# Fitting a nanobody to an AlpA family regulator

A tryptophan on one helix of the target, a bacterial AlpA family transcriptional regulator, presents its broad ring to the CDR3 loop of a nanobody. Every structure and binding change described here is a computer prediction, not a laboratory observation.

Target sequence: MNSEPWVTAEDVAQHLGVAKDTVYRWRERKALPAHRVGRLWKFQLSEVDDWVRSGGADEESTGPDKKEFSRR

Starting nanobody: QVQLVETGGGLVQAGGSLRLSCAASGNIYQILIMGWYRQAPGKQRELVAAIMNGGRTTYADSVQGRFTISRDNAKNAVYLQMNSLTPEDTAVYFCNAIMLDPEDPLEILKYWGQGTQVTVSS

Computed backbone of the complex, before any changes:
């Protein structure tokens, strides 16, 4: 743990501009970092951002016009 | 299919300013984060600034107060105003966009531009 504030799933949804249900599905199915605090899931935006940046296949343009490819 | 095109790089004297622009084009669904990374020779690529779809911004400590990131949602574009430049800011600057996969909205796609050179002379 660090000194960063704990936020709710609604806060994460607003932060990224997605539906709250998407945040819960990411928690359940894609290992979005979250922590149990009592009966609630809480998040740190730094961990969420890191997860978003590391998620999916890293598609780097090393020459003209290279494109991102989705990977599962 | 998404492409990122950076413009605005170049040579500038120390203390000067540059404004970088990056526009995303193609089959754009929903952007989560856009931002700028940089890589100097012999160093790892590092985050410079990011702006989230919700409007929050993040800056590297080394650029805080000197650089300003902004975006134009209608154009799917992001801008980096770089003021008070120093030779330590010399690097290739890469635009980055992270967005939802329209075919599976639980998946995330990451796109990178080719990079634009910024050179700050003393």
């Amino acid at each position: 743990m660090n000194s960063e504030p704990w936020v709710t799933a609604e806060d994460v949804a607003q932060h990224l501009g997605v539906a709250k249900d998407t945040v819960y599905r990411w928690r359940e199915r894609k290992a979005l970092p979250a922590h149990r605090v009592g009966r609630l899931w809480k998040f740190q935006l730094s961990e969420v951002d890191d997860w978003v940046r590391s998620g999916g296949a890293d598609e780097e343009s090393t020459g003209p016009d290279k494109k991102e490819f989705s990977r599962r | 299919q998404v492409q990122l095109v950076e413009t605005g790089g170049g040579l500038v004297q120390a203390g000067g300013s540059l404004r970088l622009s990056c526009a995303a084009s193609g089959n754009i669904y929903q952007i989560l984060i856009m931002g700028w990374y940089r890589q100097a020779p012999g160093k790892q690529r590092e985050l410079v600034a990011a702006i989230m779809n919700g409007g929050r911004t993040t800056y590297a400590d080394s650029v805080q107060g000197r650089f300003t990131i902004s975006r134009d949602n209608a154009k799917n574009a992001v801008y980096l105003q770089m003021n008070s430049l120093t030779p330590e800011d010399t690097a290739v600057y890469f635009c980055n966009a992270i967005m939802l996969d329209p075919e599976d909205p639980l998946e995330i796609l990451k796109y990178w531009g080719q990079g634009t050179q910024v050179t700050v002379s003393s």

Numbering runs sequentially along each chain, without an antibody scheme. Each step edits the reference, the best binder so far, and edits carry forward only when they improve on it.

## CDR3 and the neighboring loops

Q: Step 1 is I to V at position 108, in CDR3, where isoleucine rests against target W26 and W51. Does the binder gain or lose affinity?

A: It loses predicted affinity. No reliable pose emerges, but valine is one carbon smaller and may fill the space beside the rings less well.

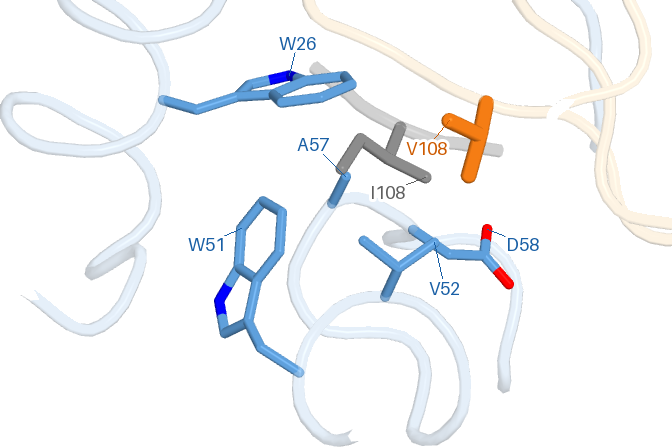
I to V at position 108 near target W26 and W51, with the old side chain gray, the new one orange and target residues blue. Dashes in these pictures mark polar contacts in a single prediction; the discussion ignores those that don't recur across predictions.

Q: Step 2 is D to L at position 101, a CDR3 site without lasting target contact. What is the expected outcome?

A: Probably unchanged binding. The pose moves, but leucine also finds no steady partner, which may explain the indifference.

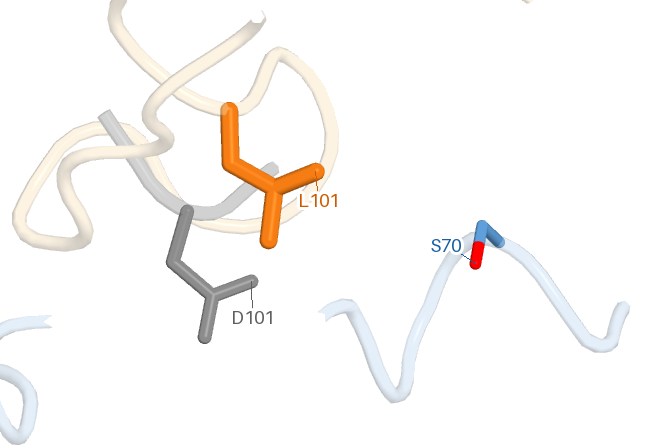
D to L at position 101, with target S70.

Q: Step 3 combines N to I at position 53, in CDR2, with D to W at position 104, in CDR3. The asparagine touches target L16 and hydrogen-bonds to its backbone; the aspartate has no regular partner. How does the variant fare?

A: Far worse, by prediction, and its placement is uncertain. Isoleucine cannot make that side-chain bond and tryptophan adds bulk, but neither can be singled out.

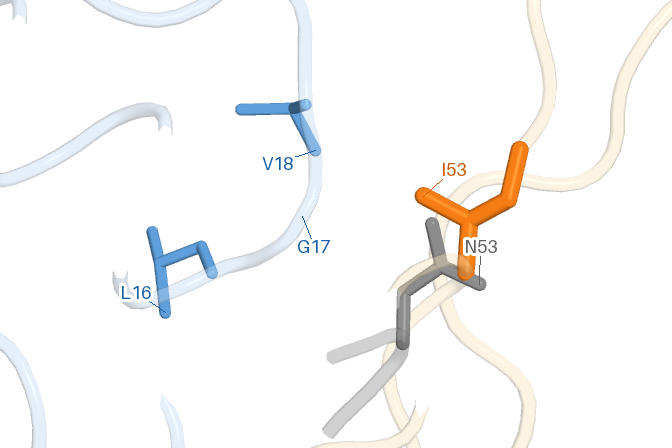
N to I at position 53, with target L16, G17 and V18.

Q: Step 4 is P to L at position 105, where the CDR3 proline grazes target W26. Is it harmful or helpful?

A: Neither, the prediction suggests. Leucine only brushes target T22 and W26, so the site seems peripheral, although binder L100 now reaches target V18.

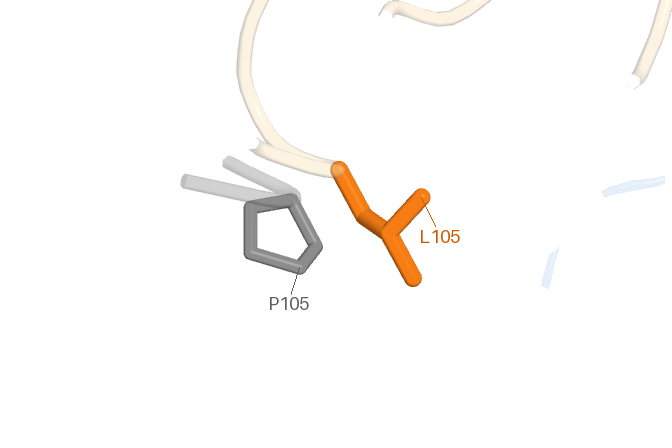
P to L at position 105, with no target residue close enough to draw.

Q: Step 5 introduces L to F at positions 32 and 109. The first leucine, in CDR1, lightly touches target L16, V18, W26 and V52; the second, in CDR3, skims target E68. What happens to binding?

A: It is expected to weaken. The rings may be hard to accommodate, but there is no dependable pose to show this.

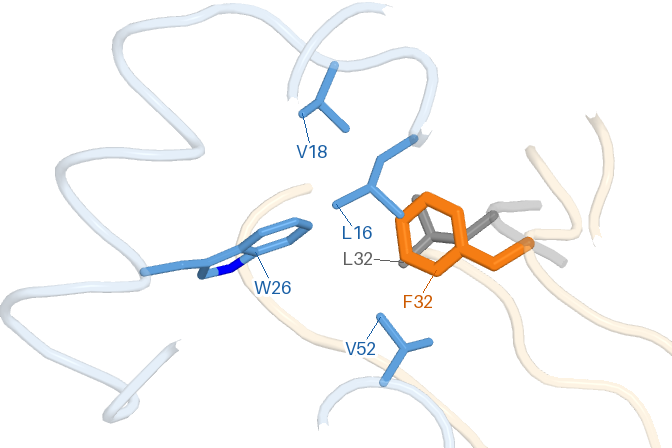
L to F at position 32, with target L16, V18, W26 and V52.

Q: Step 6 is I to S at position 108, replacing the side chain against target W26 and W51. Does it compromise recognition?

A: Yes, predicted recognition suffers. The pose is unresolved, but a small polar serine is plausibly a poor partner for tryptophan rings.

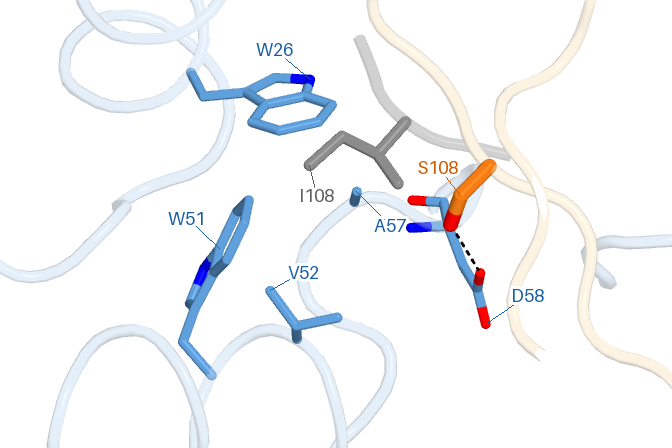
I to S at position 108, with target W26, W51 and V52.

## Around target H15, L16 and G17

Q: Step 7 is M to L at position 52, where the CDR2 methionine lies against target H15 and D49. Is affinity gained or lost?

A: Computed affinity is lost. With no trustworthy pose, one can only guess that branched leucine fits less readily than flexible methionine.

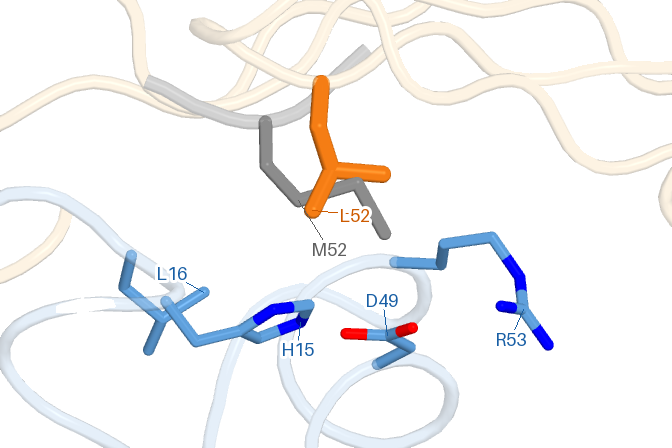
M to L at position 52, with target H15, L16, D49 and R53.

Q: Step 8 is N to Y at position 53, replacing the asparagine that touches target L16 and bonds to its backbone. What outcome is expected?

A: Much improved binding is predicted, and this becomes the reference. Tyrosine gives up the bond but lies against target L16 and G17, probably helped by the backbone that glycine leaves exposed. Binder Q30 now bonds to the target's L16 backbone and rests on G17, while binder K110 gains contact with target A57.

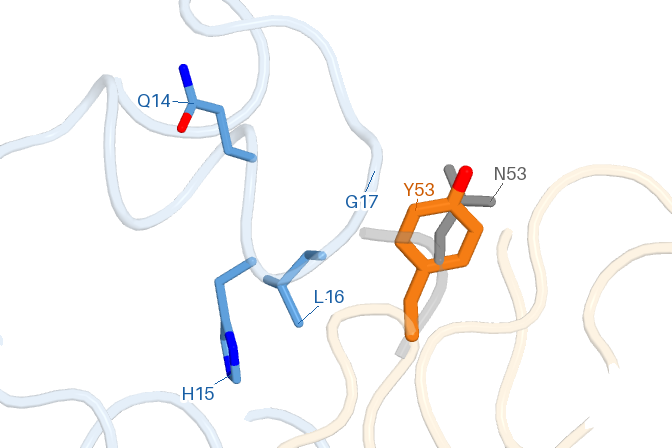
N to Y at position 53, with target Q14, H15, L16 and G17.

## Target W26 and the stretch from W51 onward

Q: Step 9 is I to N at position 108. In the new reference, isoleucine contacts target W26, W51, V52 and G56, and shares a backbone hydrogen bond with A57. How does the variant fare?

A: It is predicted to fare far worse. The pose shifts, asparagine touches only target A57, and binder K110 loses its hold on target R53 and A57. A polar amide seems ill suited to this hydrophobic patch.

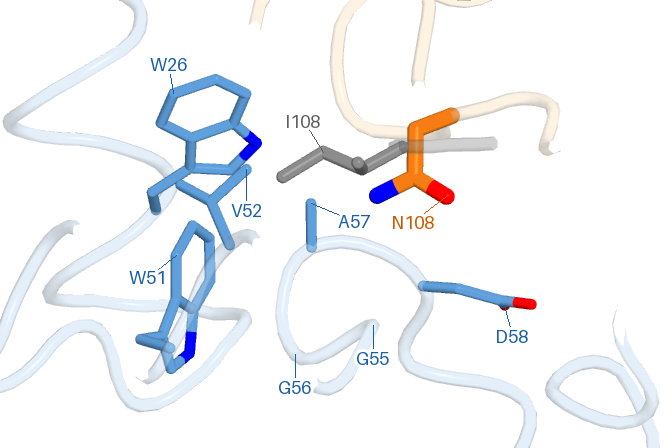
I to N at position 108, with target W26, W51, V52 and A57.

Q: Step 10 pairs Q to G at position 30, in CDR1, with I to L at position 108. The glutamine engages target L16 and G17, and the isoleucine the patch around target W51. Is the pair harmful or helpful?

A: Harmful, as modelled. Glycine makes no stable contact, leucine keeps only target W26 and V52, and binder L100 gains target V18. Losing glutamine's hydrogen bond may matter, but the effects are not separated.

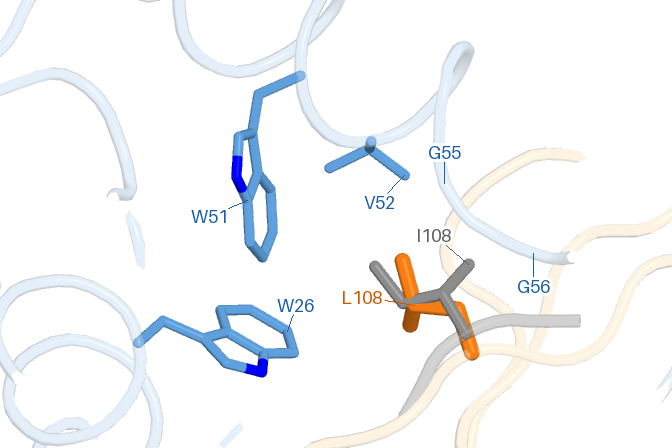
I to L at position 108, with target W26, W51 and V52.

Q: Step 11 introduces L to F at position 32 and A to Y at position 50. The leucine sits against target L16 and V52; the CDR2 alanine just reaches target R53. What happens to binding?

A: Predicted binding weakens sharply. Phenylalanine adds target V18 and W26, and tyrosine leans on target R53, but binder K110 loses target A57 and D58. Added bulk at either site may disturb the fit elsewhere.

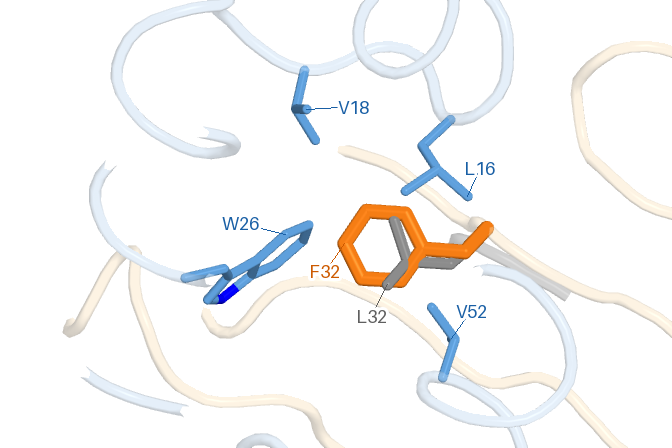
L to F at position 32, with target L16, V18, W26 and V52.

Q: Step 12 combines Q to V at position 30 with K to S at position 110. The glutamine bonds to the target's L16 backbone. The CDR3 lysine bonds to the target's R53 backbone, lies along G56 to D58, and pairs its backbone with A57 and E59. Is recognition compromised?

A: Yes, in the prediction. Valine merely grazes target L16 and G17, and serine holds nothing steadily. Both side chains are probably too short to replace the originals.

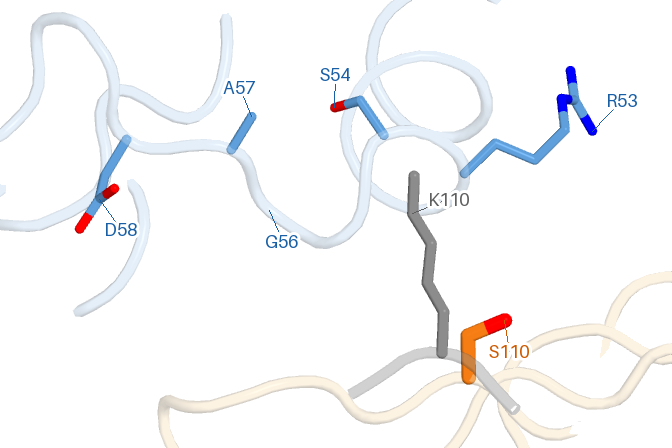
K to S at position 110, with target R53, G56, A57 and D58.

## CDR1 at the target's G17 loop

Q: Step 13 is Q to W at position 30, where glutamine bonds to the target's L16 backbone and touches G17. Does affinity rise or fall?

A: Predicted affinity falls steeply. Tryptophan keeps those contacts, while binder K110 loses target A57. The contacts do not explain so large a drop.

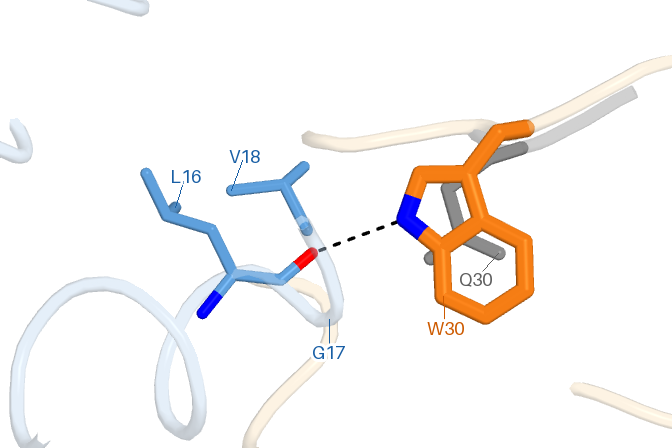
Q to W at position 30, with the old binder laid onto the new pose beside target L16, G17 and V18.

Q: Step 14 is Q to K at position 30, replacing the same glutamine beside target L16 and G17. What is the expected outcome?

A: Probably diminished binding. Lysine still touches target G17 and bonds to that backbone instead, while binder K110 loses target A57 and D58. The altered bond may seat the binder less well.

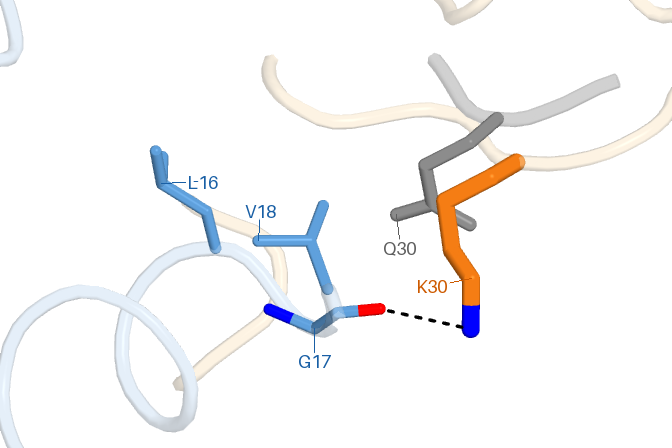
Q to K at position 30, with target L16, G17 and V18.

## Across the target's helices

Q: Step 15 joins T to K at position 58 with I to L at position 108. The CDR2 threonine brushes target R53; the isoleucine contacts target W26, W51, V52, G56 and A57. How does the variant fare?

A: It fares better in the prediction, and both edits enter the reference. In a shifted pose, lysine lies against target R53 despite their like charges, and leucine meets target V52 and G55. Binder L32 gains target W26, while binder K110 loses target A57 and D58. The new seating may help, but neither edit earns the credit alone.

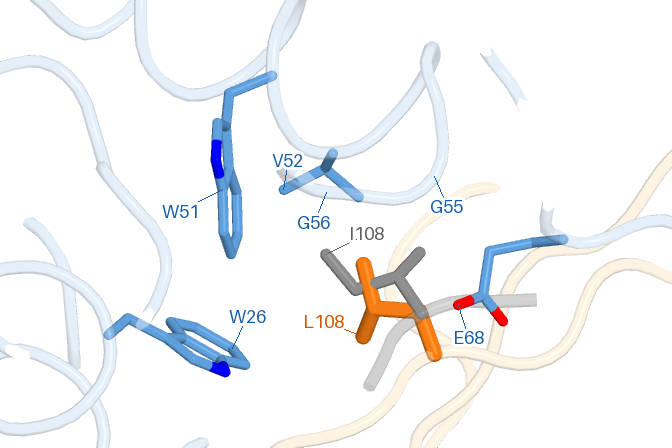
I to L at position 108, with target W26, W51, V52 and G55.

Q: Step 16 is L to Y at position 100, where the CDR3 leucine rests on target W26. Does it help or harm?

A: It harms predicted binding. Tyrosine reaches target V18 as well as W26, but the loop's contacts rearrange. The backbone bond to target W26 passes from binder L106 to P105, and binder E107 loses its salt bridge with target K30, which may outweigh the added packing.

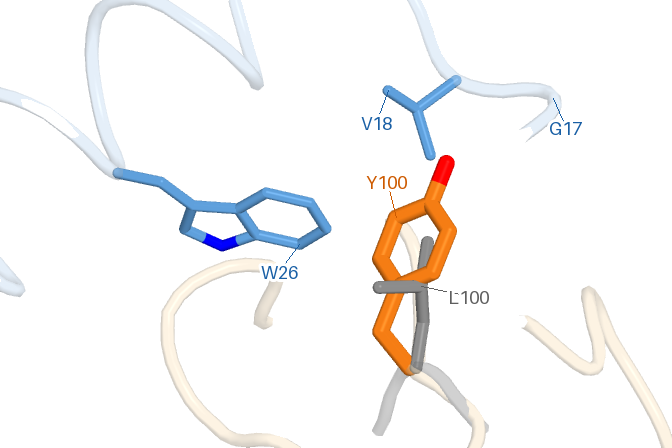
L to Y at position 100, with target G17, V18 and W26.

Q: Step 17 introduces I to E at position 33, where the CDR1 isoleucine touches target V52 and R53. What happens to binding?

A: It is expected to improve, and the edit joins the reference. Glutamate leaves target V52 but forms a salt bridge with R53, against which binder K58 no longer rests. Pairing opposite charges is the likely benefit.

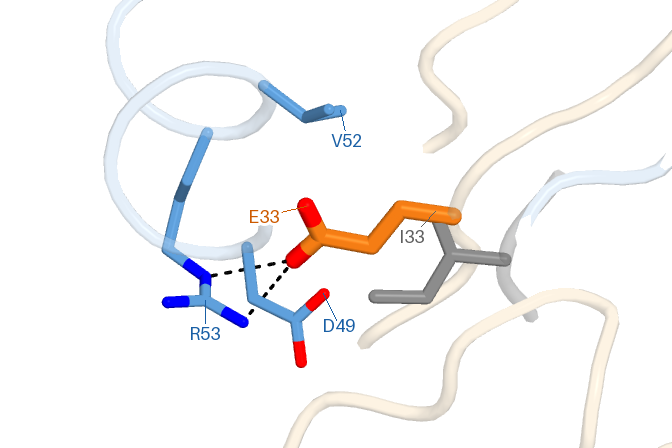
I to E at position 33, with target D49, V52 and R53.

Q: Step 18 combines M to H at position 52 with Y to M at position 53. The old methionine contacts target H15, D49 and V52; the tyrosine covers target L16 and G17. Is recognition compromised?

A: Yes, severely, as modelled. Histidine hydrogen-bonds to target D49 but loses V52, and the new methionine scarcely reaches target L16 and G17. The pose shifts, and binder Q30 and L32 lose packing. The added bond apparently cannot offset these losses.

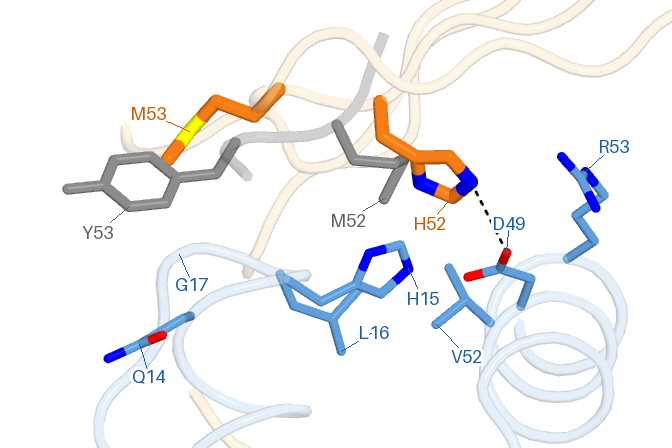
M to H at position 52 and Y to M at position 53, with target H15, L16, G17, D49 and V52.

## The whole interface

The best design comes from step 17 and is predicted to bind far better than the start, with a confidently modelled interface. It carries I to E at position 33, N to Y at position 53, T to K at position 58 and I to L at position 108.

Final nanobody: QVQLVETGGGLVQAGGSLRLSCAASGNIYQILEMGWYRQAPGKQRELVAAIMYGGRTKYADSVQGRFTISRDNAKNAVYLQMNSLTPEDTAVYFCNAIMLDPEDPLELLKYWGQGTQVTVSS

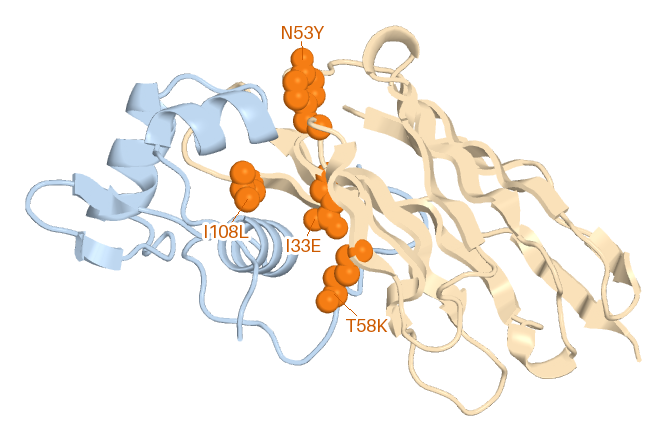
The final complex, with the target pale blue, the binder pale orange and side chains that differ from the start as orange spheres.

Around target L16 and G17, the predictions favor tyrosine at binder position 53, the largest gain, and a hydrogen-bonding glutamine at 30. They favor flexible methionine at 52 against target H15, D49 and V52, and an acidic side chain at 33 facing target R53.

The patch around target W26 and V52 suits aliphatic side chains at binder positions 32, 100 and 108, though leucine at 108 is favored only in company with lysine at 58. Binder E107 pairs with target K30, binder R56 with target D49, and binder K110 with the target's R53 backbone, although none is tested alone.

The predictions discourage smaller or polar residues at 108, tryptophan or lysine at 30, and tyrosine at 100; phenylalanine at 32 appears only in losing pairs. Above all, they favor new contacts that preserve the fit of the neighboring loops.